# Fitting a nanobody to a PepSY domain protein

The site on this PepSY domain-containing protein, from a Candidatus Bathyarchaeota archaeon, is chemically mixed. Aromatic and aliphatic side chains line a helix and the neighbouring strands, but glutamates, a histidine and an N-terminal loop lie among them. A binder has to cover the greasy surface while accommodating these polar groups.

Target sequence: MTRVIWGRYEQAYEAIHNAILSSITSAPEGKRITRIELEWNADKSLKTLKAFENDELLFTLNFAWNPDGTLKTISRTE

Starting nanobody (VHH): QVQLQESGGGLVQAGGSLRLSCAASGYLFFLLIIGWYRQAPGKEREFVAAILFFGPTKYADSVKGRFTISRDNAKNTVYLQMNSLKPEDTAVYYCAASLYISSSPDYWGQGTQVTVSS

Predicted structure:
Amino acid sequence: MTRVIWGRYEQAYEAIHNAILSSITSAPEGKRITRIELEWNADKSLKTLKAFENDELLFTLNFAWNPDGTLKTISRTE
Amino acid sequence: QVQLQESGGGLVQAGGSLRLSCAASGYLFFLLIIGWYRQAPGKEREFVAAILFFGPTKYADSVKGRFTISRDNAKNTVYLQMNSLKPEDTAVYYCAASLYISSSPDYWGQGTQVTVSS
């Protein structure tokens, strides 16, 4: 029994993880992500993920959450 | 290439505590779903705890309330704090990692022995 079963939120966790993975693996042409910075809301939900090549910001993912704690949107800015 | 190195195992009396560490190396460490598994003599390897880089954790029922998984992304390290240890917790503990949430781990550490004496 080696596969983790995350319970009723597994699909939401998978969507979040896949969106982040897809954004990271689609780094701008000729760029390589070397550093990730995370910012958290006061309630410890994820607010932003910033991907860098050294000191150069490549993109930001912004997370919005519903009042019930479920994920609402993920948006990318460059 | 991902490499995982466990440390912190040992002998402890029942009711005691230990903290296991899993140092990870490799590109994109923060994306790894990192967890702890254990194998007692004569038993199948079983899940203990796992953590996603954005917060969510999962525990086996047998360890809920006693064990805590956490991560320190600055040190590329995941911890398993084990409290209120019981002889039944005696096992080799493995750190393991996967890149995908719904997958079995692809990378395994060498294991660290935890022995809980009565």
């Amino acid at each position: 029994m080696t596969r983790v079963i995350w319970g009723r939120y597994e699909q939401a966790y998978e969507a979040i993880h896949n969106a982040i993975l897809s954004s990271i693996t689609s780094a701008p042409e000729g760029k390589r992500i070397t550093r990730i910075e995370l910012e958290w809301n006061a309630d410890k939900s994820l607010k932003t993920l910033k991907a860098f090549e050294n000191d150069e910001l490549l993109f930001t993912l912004n997370f919005a959450w519903n009042p019930d704690g479920t994920l609402k949107t993920i948006s990318r800015t460059e | 290439q991902v490499q995982l190195q466990e440390s912190g195992g040992g002998l402890v009396q029942a009711g005691g505590s230990l903290r296991l560490s899993c140092a990870a190396s490799g590109y994109l460490f923060f994306l790894l779903i990192i967890g702890w598994y254990r194998q007692a003599p004569g038993k199948e390897r079983e899940f203990v705890a796992a953590i996603l880089f954005f917060g969510p954790t999962k525990y086996a029922d047998s360890v809920k309330g006693r064990f805590t998984i956490s991560r320190d992304n600055a040190k590329n390290t995941v911890y398993l704090q084990m409290n209120s240890l019981k002889p039944e917790d005696t096992a080799v503990y493995y750190c393991a990692a996967s890149l995908y949430i719904s997958s079995s781990p692809d990378y395994w550490g060498q294991g660290t022995q935890v022995t809980v004496s009565s």

Every structure and binding effect here is a model's prediction, not an experimental finding. Numbering runs sequentially along each chain, without an antibody numbering scheme.

At the outset, the nanobody's CDR1 lies against the target's His17, Ile24, Arg32 and Ile36. CDR2 covers the target's Trp6, Tyr13 and nearby aliphatic residues, while CDR3 reaches from its Leu21 to its N-terminus. Each variant is made from the best design so far, the template. Swapped residues always belong to the binder, and the residues they touch to the target.

## Ile33→Pro/Leu52→Pro

This variant's predicted affinity is lower than the template's. Ile33 in CDR1 rests on the target's His17, and Leu52 in CDR2 on Trp6 and Tyr13. With both prolines in, the complex cannot be modelled reliably. Proline restricts the backbone and removes an amide hydrogen, so a distorted loop is plausible, but neither swap can be blamed individually.

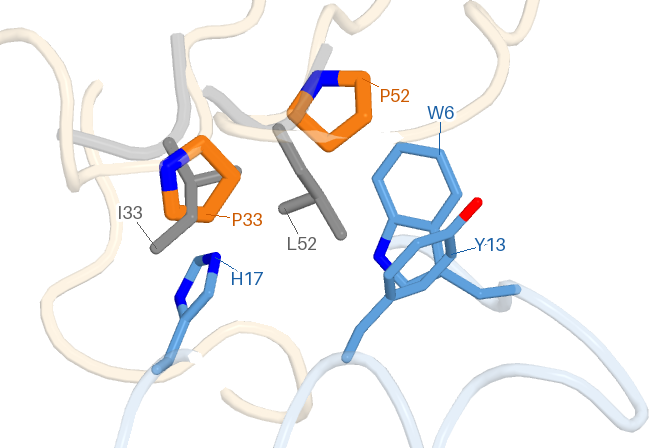
Leu52→Pro and Ile33→Pro beside target Trp6, Tyr13 and His17, with old side chains gray, new ones orange and target residues blue. These views use one predicted model apiece and draw its polar contacts as dashes; the description keeps to bonds found in a majority of the models.

## Leu52→Gly

Placed in the template, Leu52→Gly shifts predicted binding unfavorably. Glycine has nothing to replace leucine's contact with the target's Trp6 and Tyr13, and the variant's placement is uncertain. I infer that this position needs some side chain, either to cover those rings or to steady CDR2.

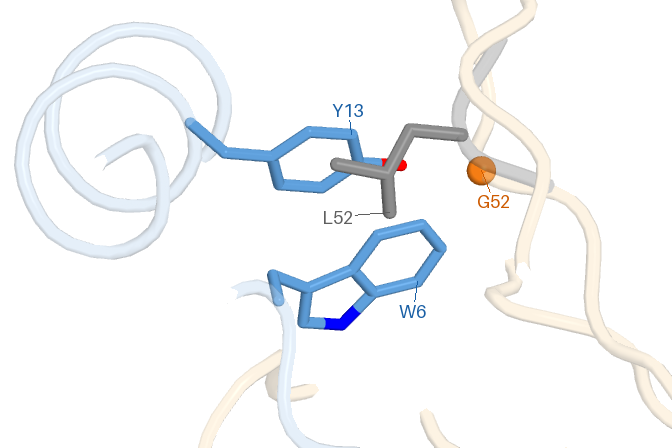
Leu52→Gly beside target Trp6 and Tyr13.

## Phe30→Lys/Leu31→Met/Phe53→Trp

The thing to know about this trio is that it weakens the modelled interaction. In CDR1, Phe30 lies on the target's Ile24 and Ile36, while Leu31 touches Ile24 and makes a backbone hydrogen bond to His17. Phe53 in CDR2 sits against His17, Ile20, Leu38 and Leu49. No trustworthy arrangement emerges for the variant. A charge among isoleucines or an oversized ring could each be responsible.

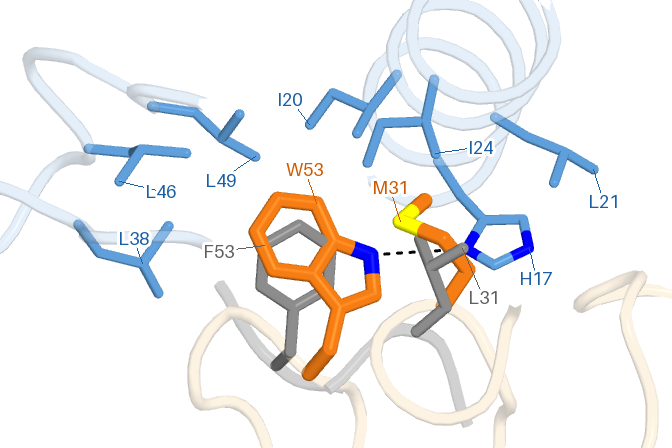
Phe53→Trp and Leu31→Met near target His17, Ile20, Ile24, Leu38 and Leu49.

## Leu52→Ala/Leu99→Lys/Ile101→Leu

With these swaps, the complex is predicted to form about as readily as before, and the template stays. Ala52 keeps the target's Trp6 but loses Tyr13. In CDR3, position 99 trades packing on Leu21 for backbone hydrogen bonding to Tyr13 and His17. Leu101 retains Trp6 and Tyr13, exchanging Glu14 and His17 for Glu10.

The binder also shifts, bringing CDR1 onto the target's Ile20 and breaking the hydrogen bond from framework Tyr37 to the target's Thr2 backbone. Gains and losses may cancel. In this company, at least, a methyl group suffices at position 52.

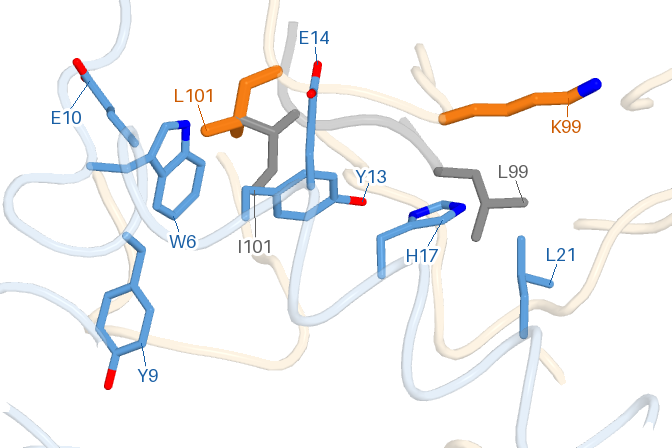
Ile101→Leu and Leu99→Lys near target Trp6, Glu10, Tyr13, Glu14, His17 and Leu21.

## Ser102→Asp

Against the template, Ser102→Asp wins on predicted affinity and is carried forward. This CDR3 serine hydrogen-bonds to the target's Glu14 and makes a backbone hydrogen bond with Arg3. Aspartate keeps only the Arg3 bond. Meanwhile the binder's Phe30 and Leu31 leave the target's Ile24: Phe30 gains Ile20, and Leu31 gains packing on His17 and a backbone hydrogen bond to Tyr13. The binder's Ile33 comes off His17.

The local contacts do not explain the gain, and no salt bridge appears. The benefit may come from reseating the binder along the helix.

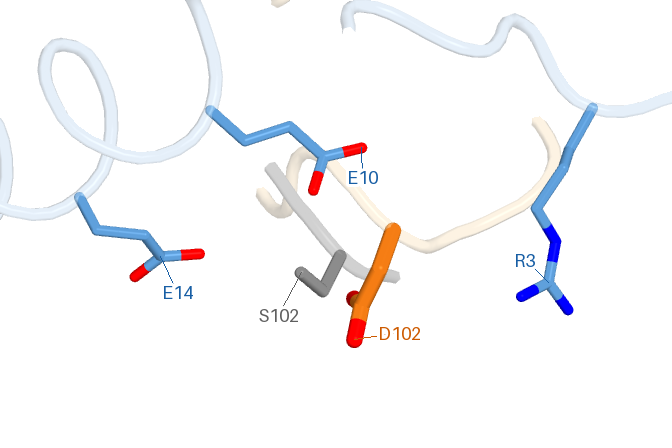
Ser102→Asp beside target Arg3, Glu10 and Glu14.

## Tyr27→Phe/Ile33→Tyr/Phe54→Gln

Affinity is predicted to fall with these swaps. In the new template, Tyr27 in CDR1 only grazes the target's Ile33, and the binder's own Ile33 rests on Trp6 and Tyr13. Phe54 in CDR2 occupies a hydrophobic pocket formed by the target's Ala12, Tyr13, Ile16, Leu46 and Trp65. The variant has no dependable docking geometry. A polar amide seems a poor fit for that pocket, though tyrosine at 33 could also crowd the interface.

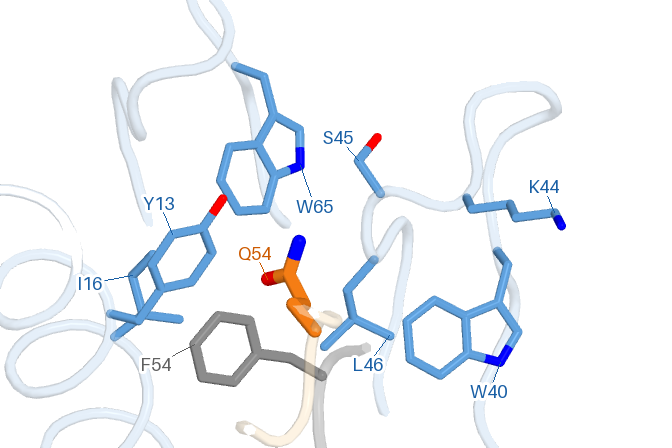
Phe54→Gln among target Tyr13, Ile16, Trp40, Leu46 and Trp65.

## Ser104→Thr

Ser104→Thr leaves computed binding about where it was, and is not adopted. Serine and threonine alike only brush the target's Met1 and Arg3. At this edge of CDR3, an extra methyl apparently finds little to bury.

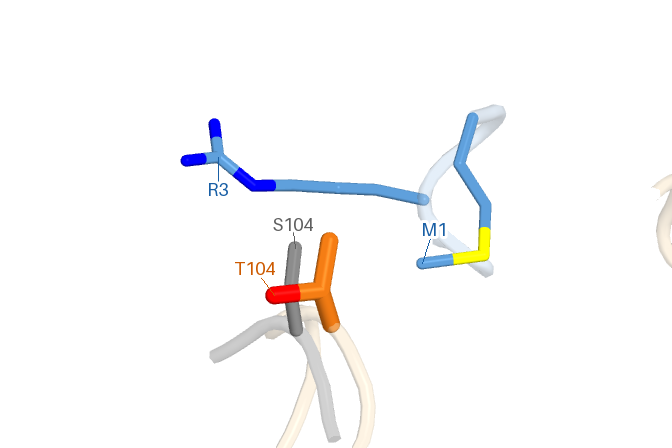
Ser104→Thr beside target Met1 and Arg3.

## Pro56→Val/Asp102→Glu

This pair greatly weakens the predicted interaction. Pro56 in CDR2 lies against the target's Trp6 and Tyr9, and Asp102 holds the backbone hydrogen bond with Arg3. The variant cannot be placed with confidence. Valine gives up a rigid ring suited to aromatic faces, while glutamate extends a negative charge farther out near an acidic stretch of helix. Either could be costly.

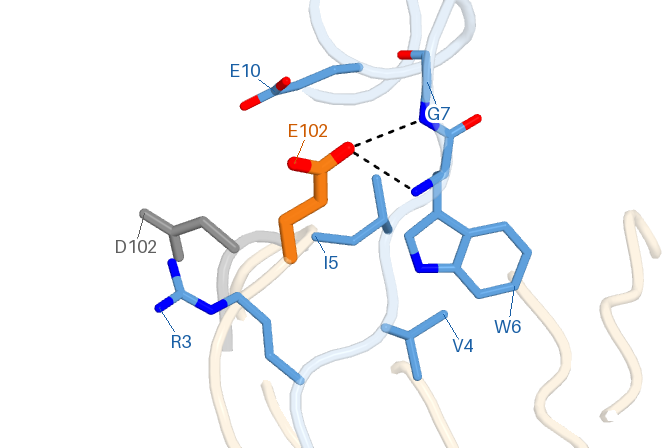
Asp102→Glu near target Arg3, Ile5, Trp6 and Glu10.

## Phe54→Asn/Ser104→Asn

With both asparagines, the modelled complex forms far less readily, and its geometry is unresolved. Ser104 has only a glancing contact with the target's Met1 and Arg3, whereas Phe54 fills the pocket between the helix, Leu46 and Trp65. I suspect mainly position 54, where a small polar side chain would leave hydrophobic surface uncovered.

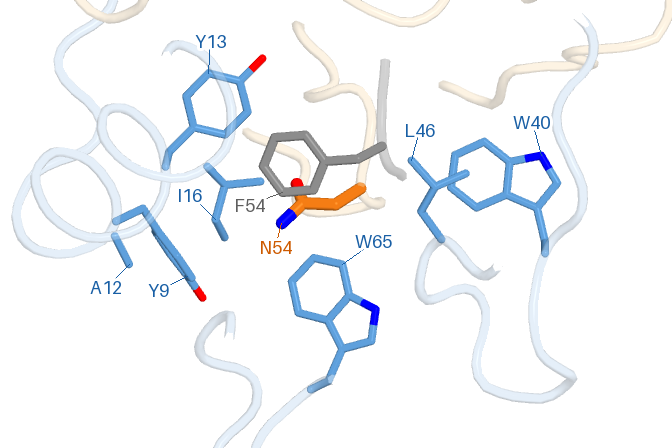
Phe54→Asn among target Ala12, Tyr13, Ile16, Leu46 and Trp65.

## Leu31→Tyr/Ile33→Pro

This variant beats the template on predicted affinity and replaces it. Tyr31 preserves leucine's backbone hydrogen bond to the target's Tyr13 and its packing on His17 and Ile20. Pro33 keeps Tyr13 but lets go of Trp6. Elsewhere, framework Asn73 reaches the target's Leu38, and the binder's Phe53 loses Tyr13.

These contacts offer no obvious reason for the gain, although proline might stiffen CDR1 in a useful shape. Its earlier loss came with Pro52 and a different template, so that result need not reflect on position 33.

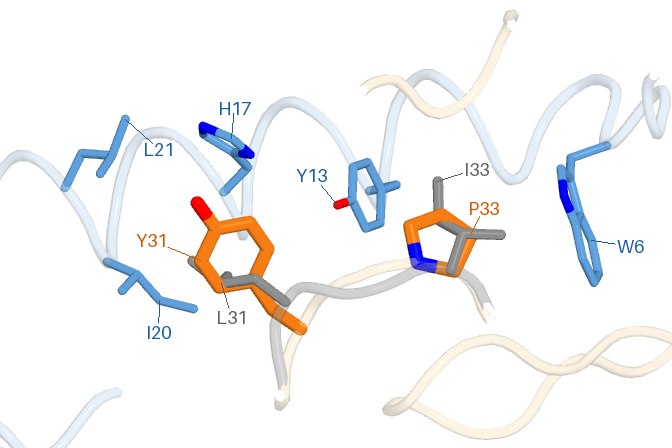
Leu31→Tyr and Ile33→Pro near target Trp6, Tyr13, His17 and Ile20.

## Phe54→Trp/Ser104→Tyr/Pro105→Met

Computed affinity is lower for this variant. Trp54 keeps phenylalanine's pocket contacts and adds the target's Tyr9. Tyr104 settles on Met1 and Arg3, which serine only skimmed, and position 105 in CDR3 has no lasting contact either way. The binder's Phe30 also gains the target's Ile33, while Tyr31 adds packing on Tyr13 and a hydrogen bond to His17.

The richer contacts do not account for the loss. Strain in the pocket or a looser CDR3 might.

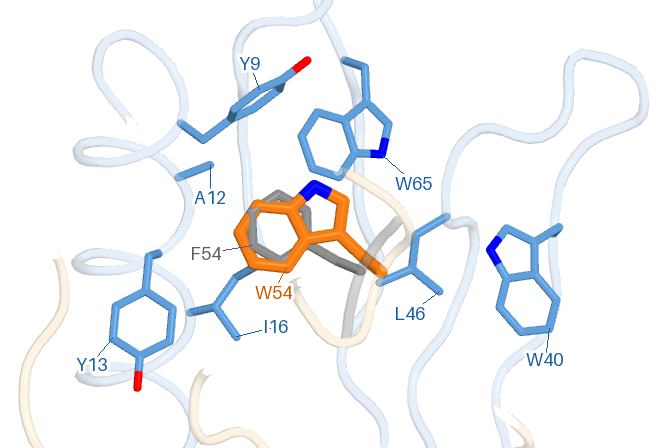
Phe54→Trp among target Tyr9, Ala12, Tyr13, Ile16, Leu46 and Trp65.

## Leu28→Met/Pro56→Ala/Ser104→Arg

In the template, these swaps shift predicted binding sharply for the worse, leaving no credible bound structure. Leu28 in CDR1 had covered the target's Ile24, and Pro56 its Trp6 and Tyr9. Arginine at 104 would bring a positive charge near the target's Arg3. Replacing Pro56 again accompanies a large loss, which suggests that its ring matters without isolating it.

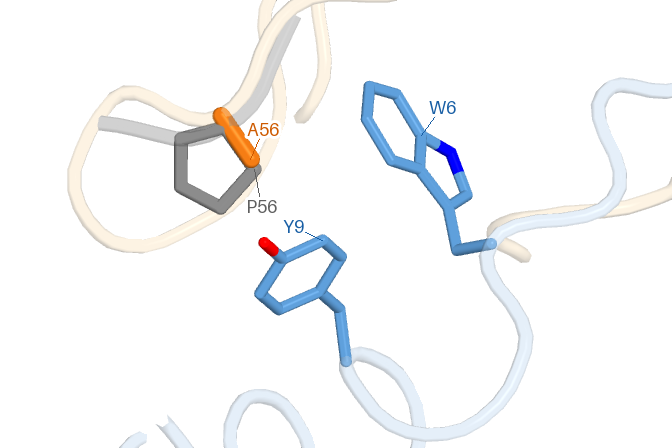
Pro56→Ala, laid onto the template's pose, beside target Trp6 and Tyr9.

## Tyr31→Leu/Phe54→Leu/Ile101→Val

These smaller side chains greatly weaken the modelled interaction, and the binder's position becomes uncertain. In the template, Tyr31 lies on the target's His17 and Ile20, Phe54 fills its pocket, and Ile101 meets Trp6, Glu10 and Tyr13. Leucine has already served at 31, so underfilling at 54 or 101 is the likelier cause.

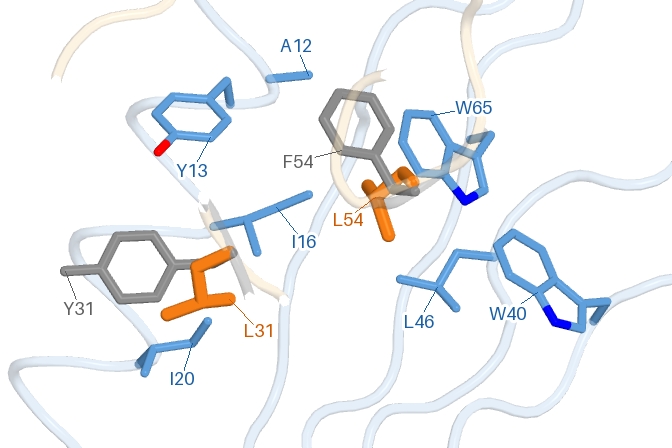
Phe54→Leu and Tyr31→Leu, laid onto the template's pose, near target Tyr13, Ile16, Ile20, Leu46 and Trp65.

## Tyr31→Leu/Ser103→Ile/Ser104→Thr

Here the complex is predicted to form more readily, and the variant becomes the template. Leu31 retains tyrosine's backbone hydrogen bond to the target's Tyr13 and its packing on His17 and Ile20, so the ring seems dispensable. In CDR3, Ile103 hardly touches Arg3, like the serine before it, but Thr104 now rests on that arginine. The binder's Tyr100 gains the target's Tyr13, Glu14 and His17.

The neighbouring β-branched residues may shape CDR3 so that Tyr100 lies against the helix. Thr104 alone made little difference earlier, and no single swap can take the credit.

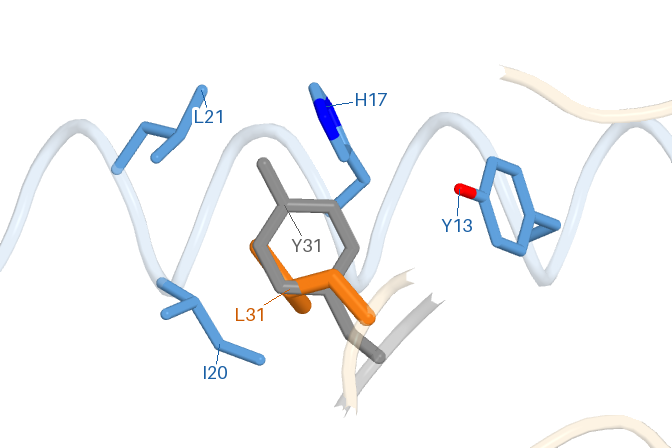
Tyr31→Leu beside target Tyr13, His17, Ile20 and Leu21.

## Ser98→Phe/Ile101→Leu

Against the template, this variant loses heavily on predicted affinity. Ser98 in CDR3 has no persistent partner, whereas phenylalanine reaches the target's Val4. Leu101 keeps isoleucine's contacts with Trp6, Glu10 and Tyr13, and Thr104 gains Met1. However, the binder's Tyr100 loses the target's Tyr13 and Glu14, and its Phe53 loses Ile20.

Leu101 was tolerated in an earlier combination, so I lean toward the new ring prying the loops off the helix.

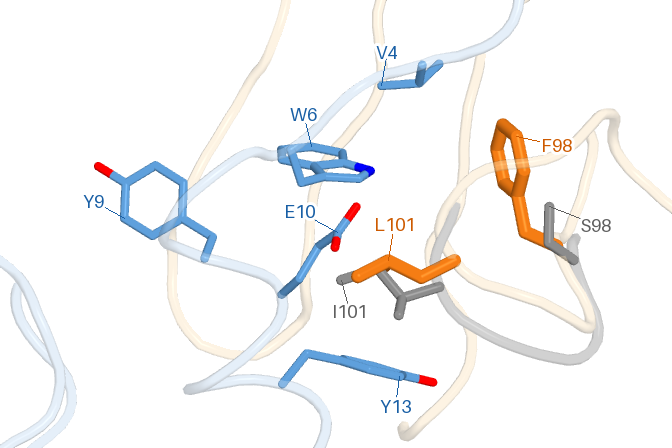
Ile101→Leu and Ser98→Phe near target Val4, Trp6, Glu10 and Tyr13.

## Phe54→Tyr/Gly55→Val

Predicted affinity is far lower with this pair, and no convincing complex is obtained. Tyrosine would bring a hydroxyl into the hydrophobic pocket that Phe54 fills. Gly55 just skims the target's Trp40, but may allow a CDR2 turn that valine cannot adopt. The two effects cannot be separated.

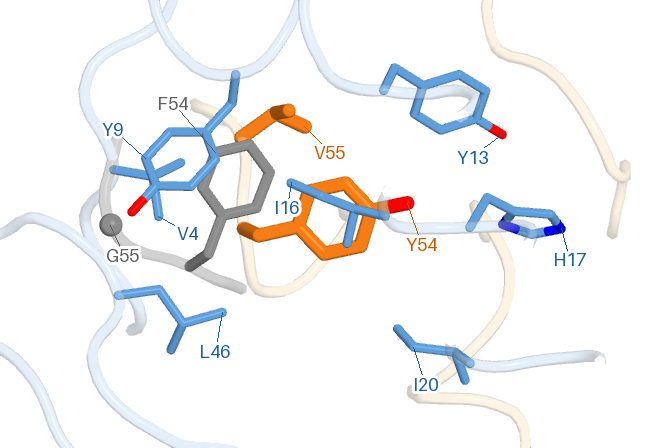
Phe54→Tyr and Gly55→Val near target Tyr9, Tyr13, Ile16 and Leu46.

## What this target wants

The best design overall carries Ile33→Pro/Ser102→Asp/Ser103→Ile/Ser104→Thr. It is predicted to bind far better than the starting nanobody, through a confidently modelled interface.

Final sequence: QVQLQESGGGLVQAGGSLRLSCAASGYLFFLLPIGWYRQAPGKEREFVAAILFFGPTKYADSVKGRFTISRDNAKNTVYLQMNSLKPEDTAVYYCAASLYIDITPDYWGQGTQVTVSS

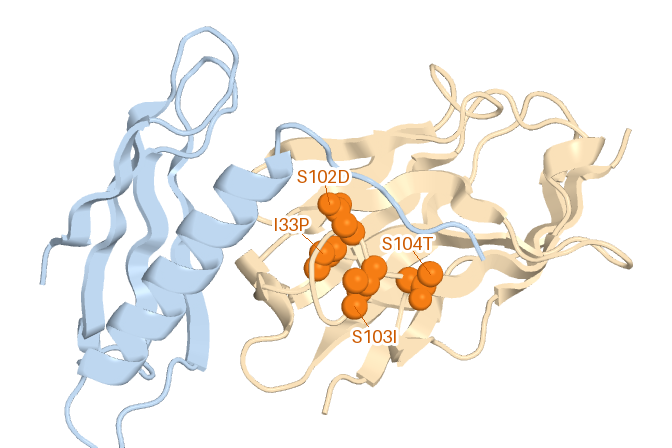
The final complex, with target pale blue, binder pale orange and side chains that differ from the start as orange spheres.

The predictions favor close hydrophobic cover of the target's helix and Trp6. In CDR2, that means Phe54 in the pocket by the target's Leu46 and Trp65, Phe53 on Ile16 and Ile20, Pro56 on Trp6 and Tyr9, and a nonpolar side chain at 52 over Trp6. Every variant replacing Phe54 or Pro56 fares worse, though always with other swaps present. CDR1 supplies hydrophobic Leu28 and Phe30 for the target's isoleucines, leucine or tyrosine at 31, and compact Pro33 against Tyr13.

In CDR3, the models favor aromatic Tyr100 and aliphatic Ile101 against the helix, with β-branched residues at 103 and 104. Aspartate at 102 is the only swap that helps when tested alone. In the final complex it touches the target's Ile5 and hydrogen-bonds to the Trp6 backbone, although it sits close to the like charge of Glu10.

The predictions argue against glycine at 52 and, less directly, against polar or resized side chains at 54, bulk at 55 or 98, and a longer acid at 102. They give no support to adding contacts for their own sake, especially when packing on the helix is lost in exchange.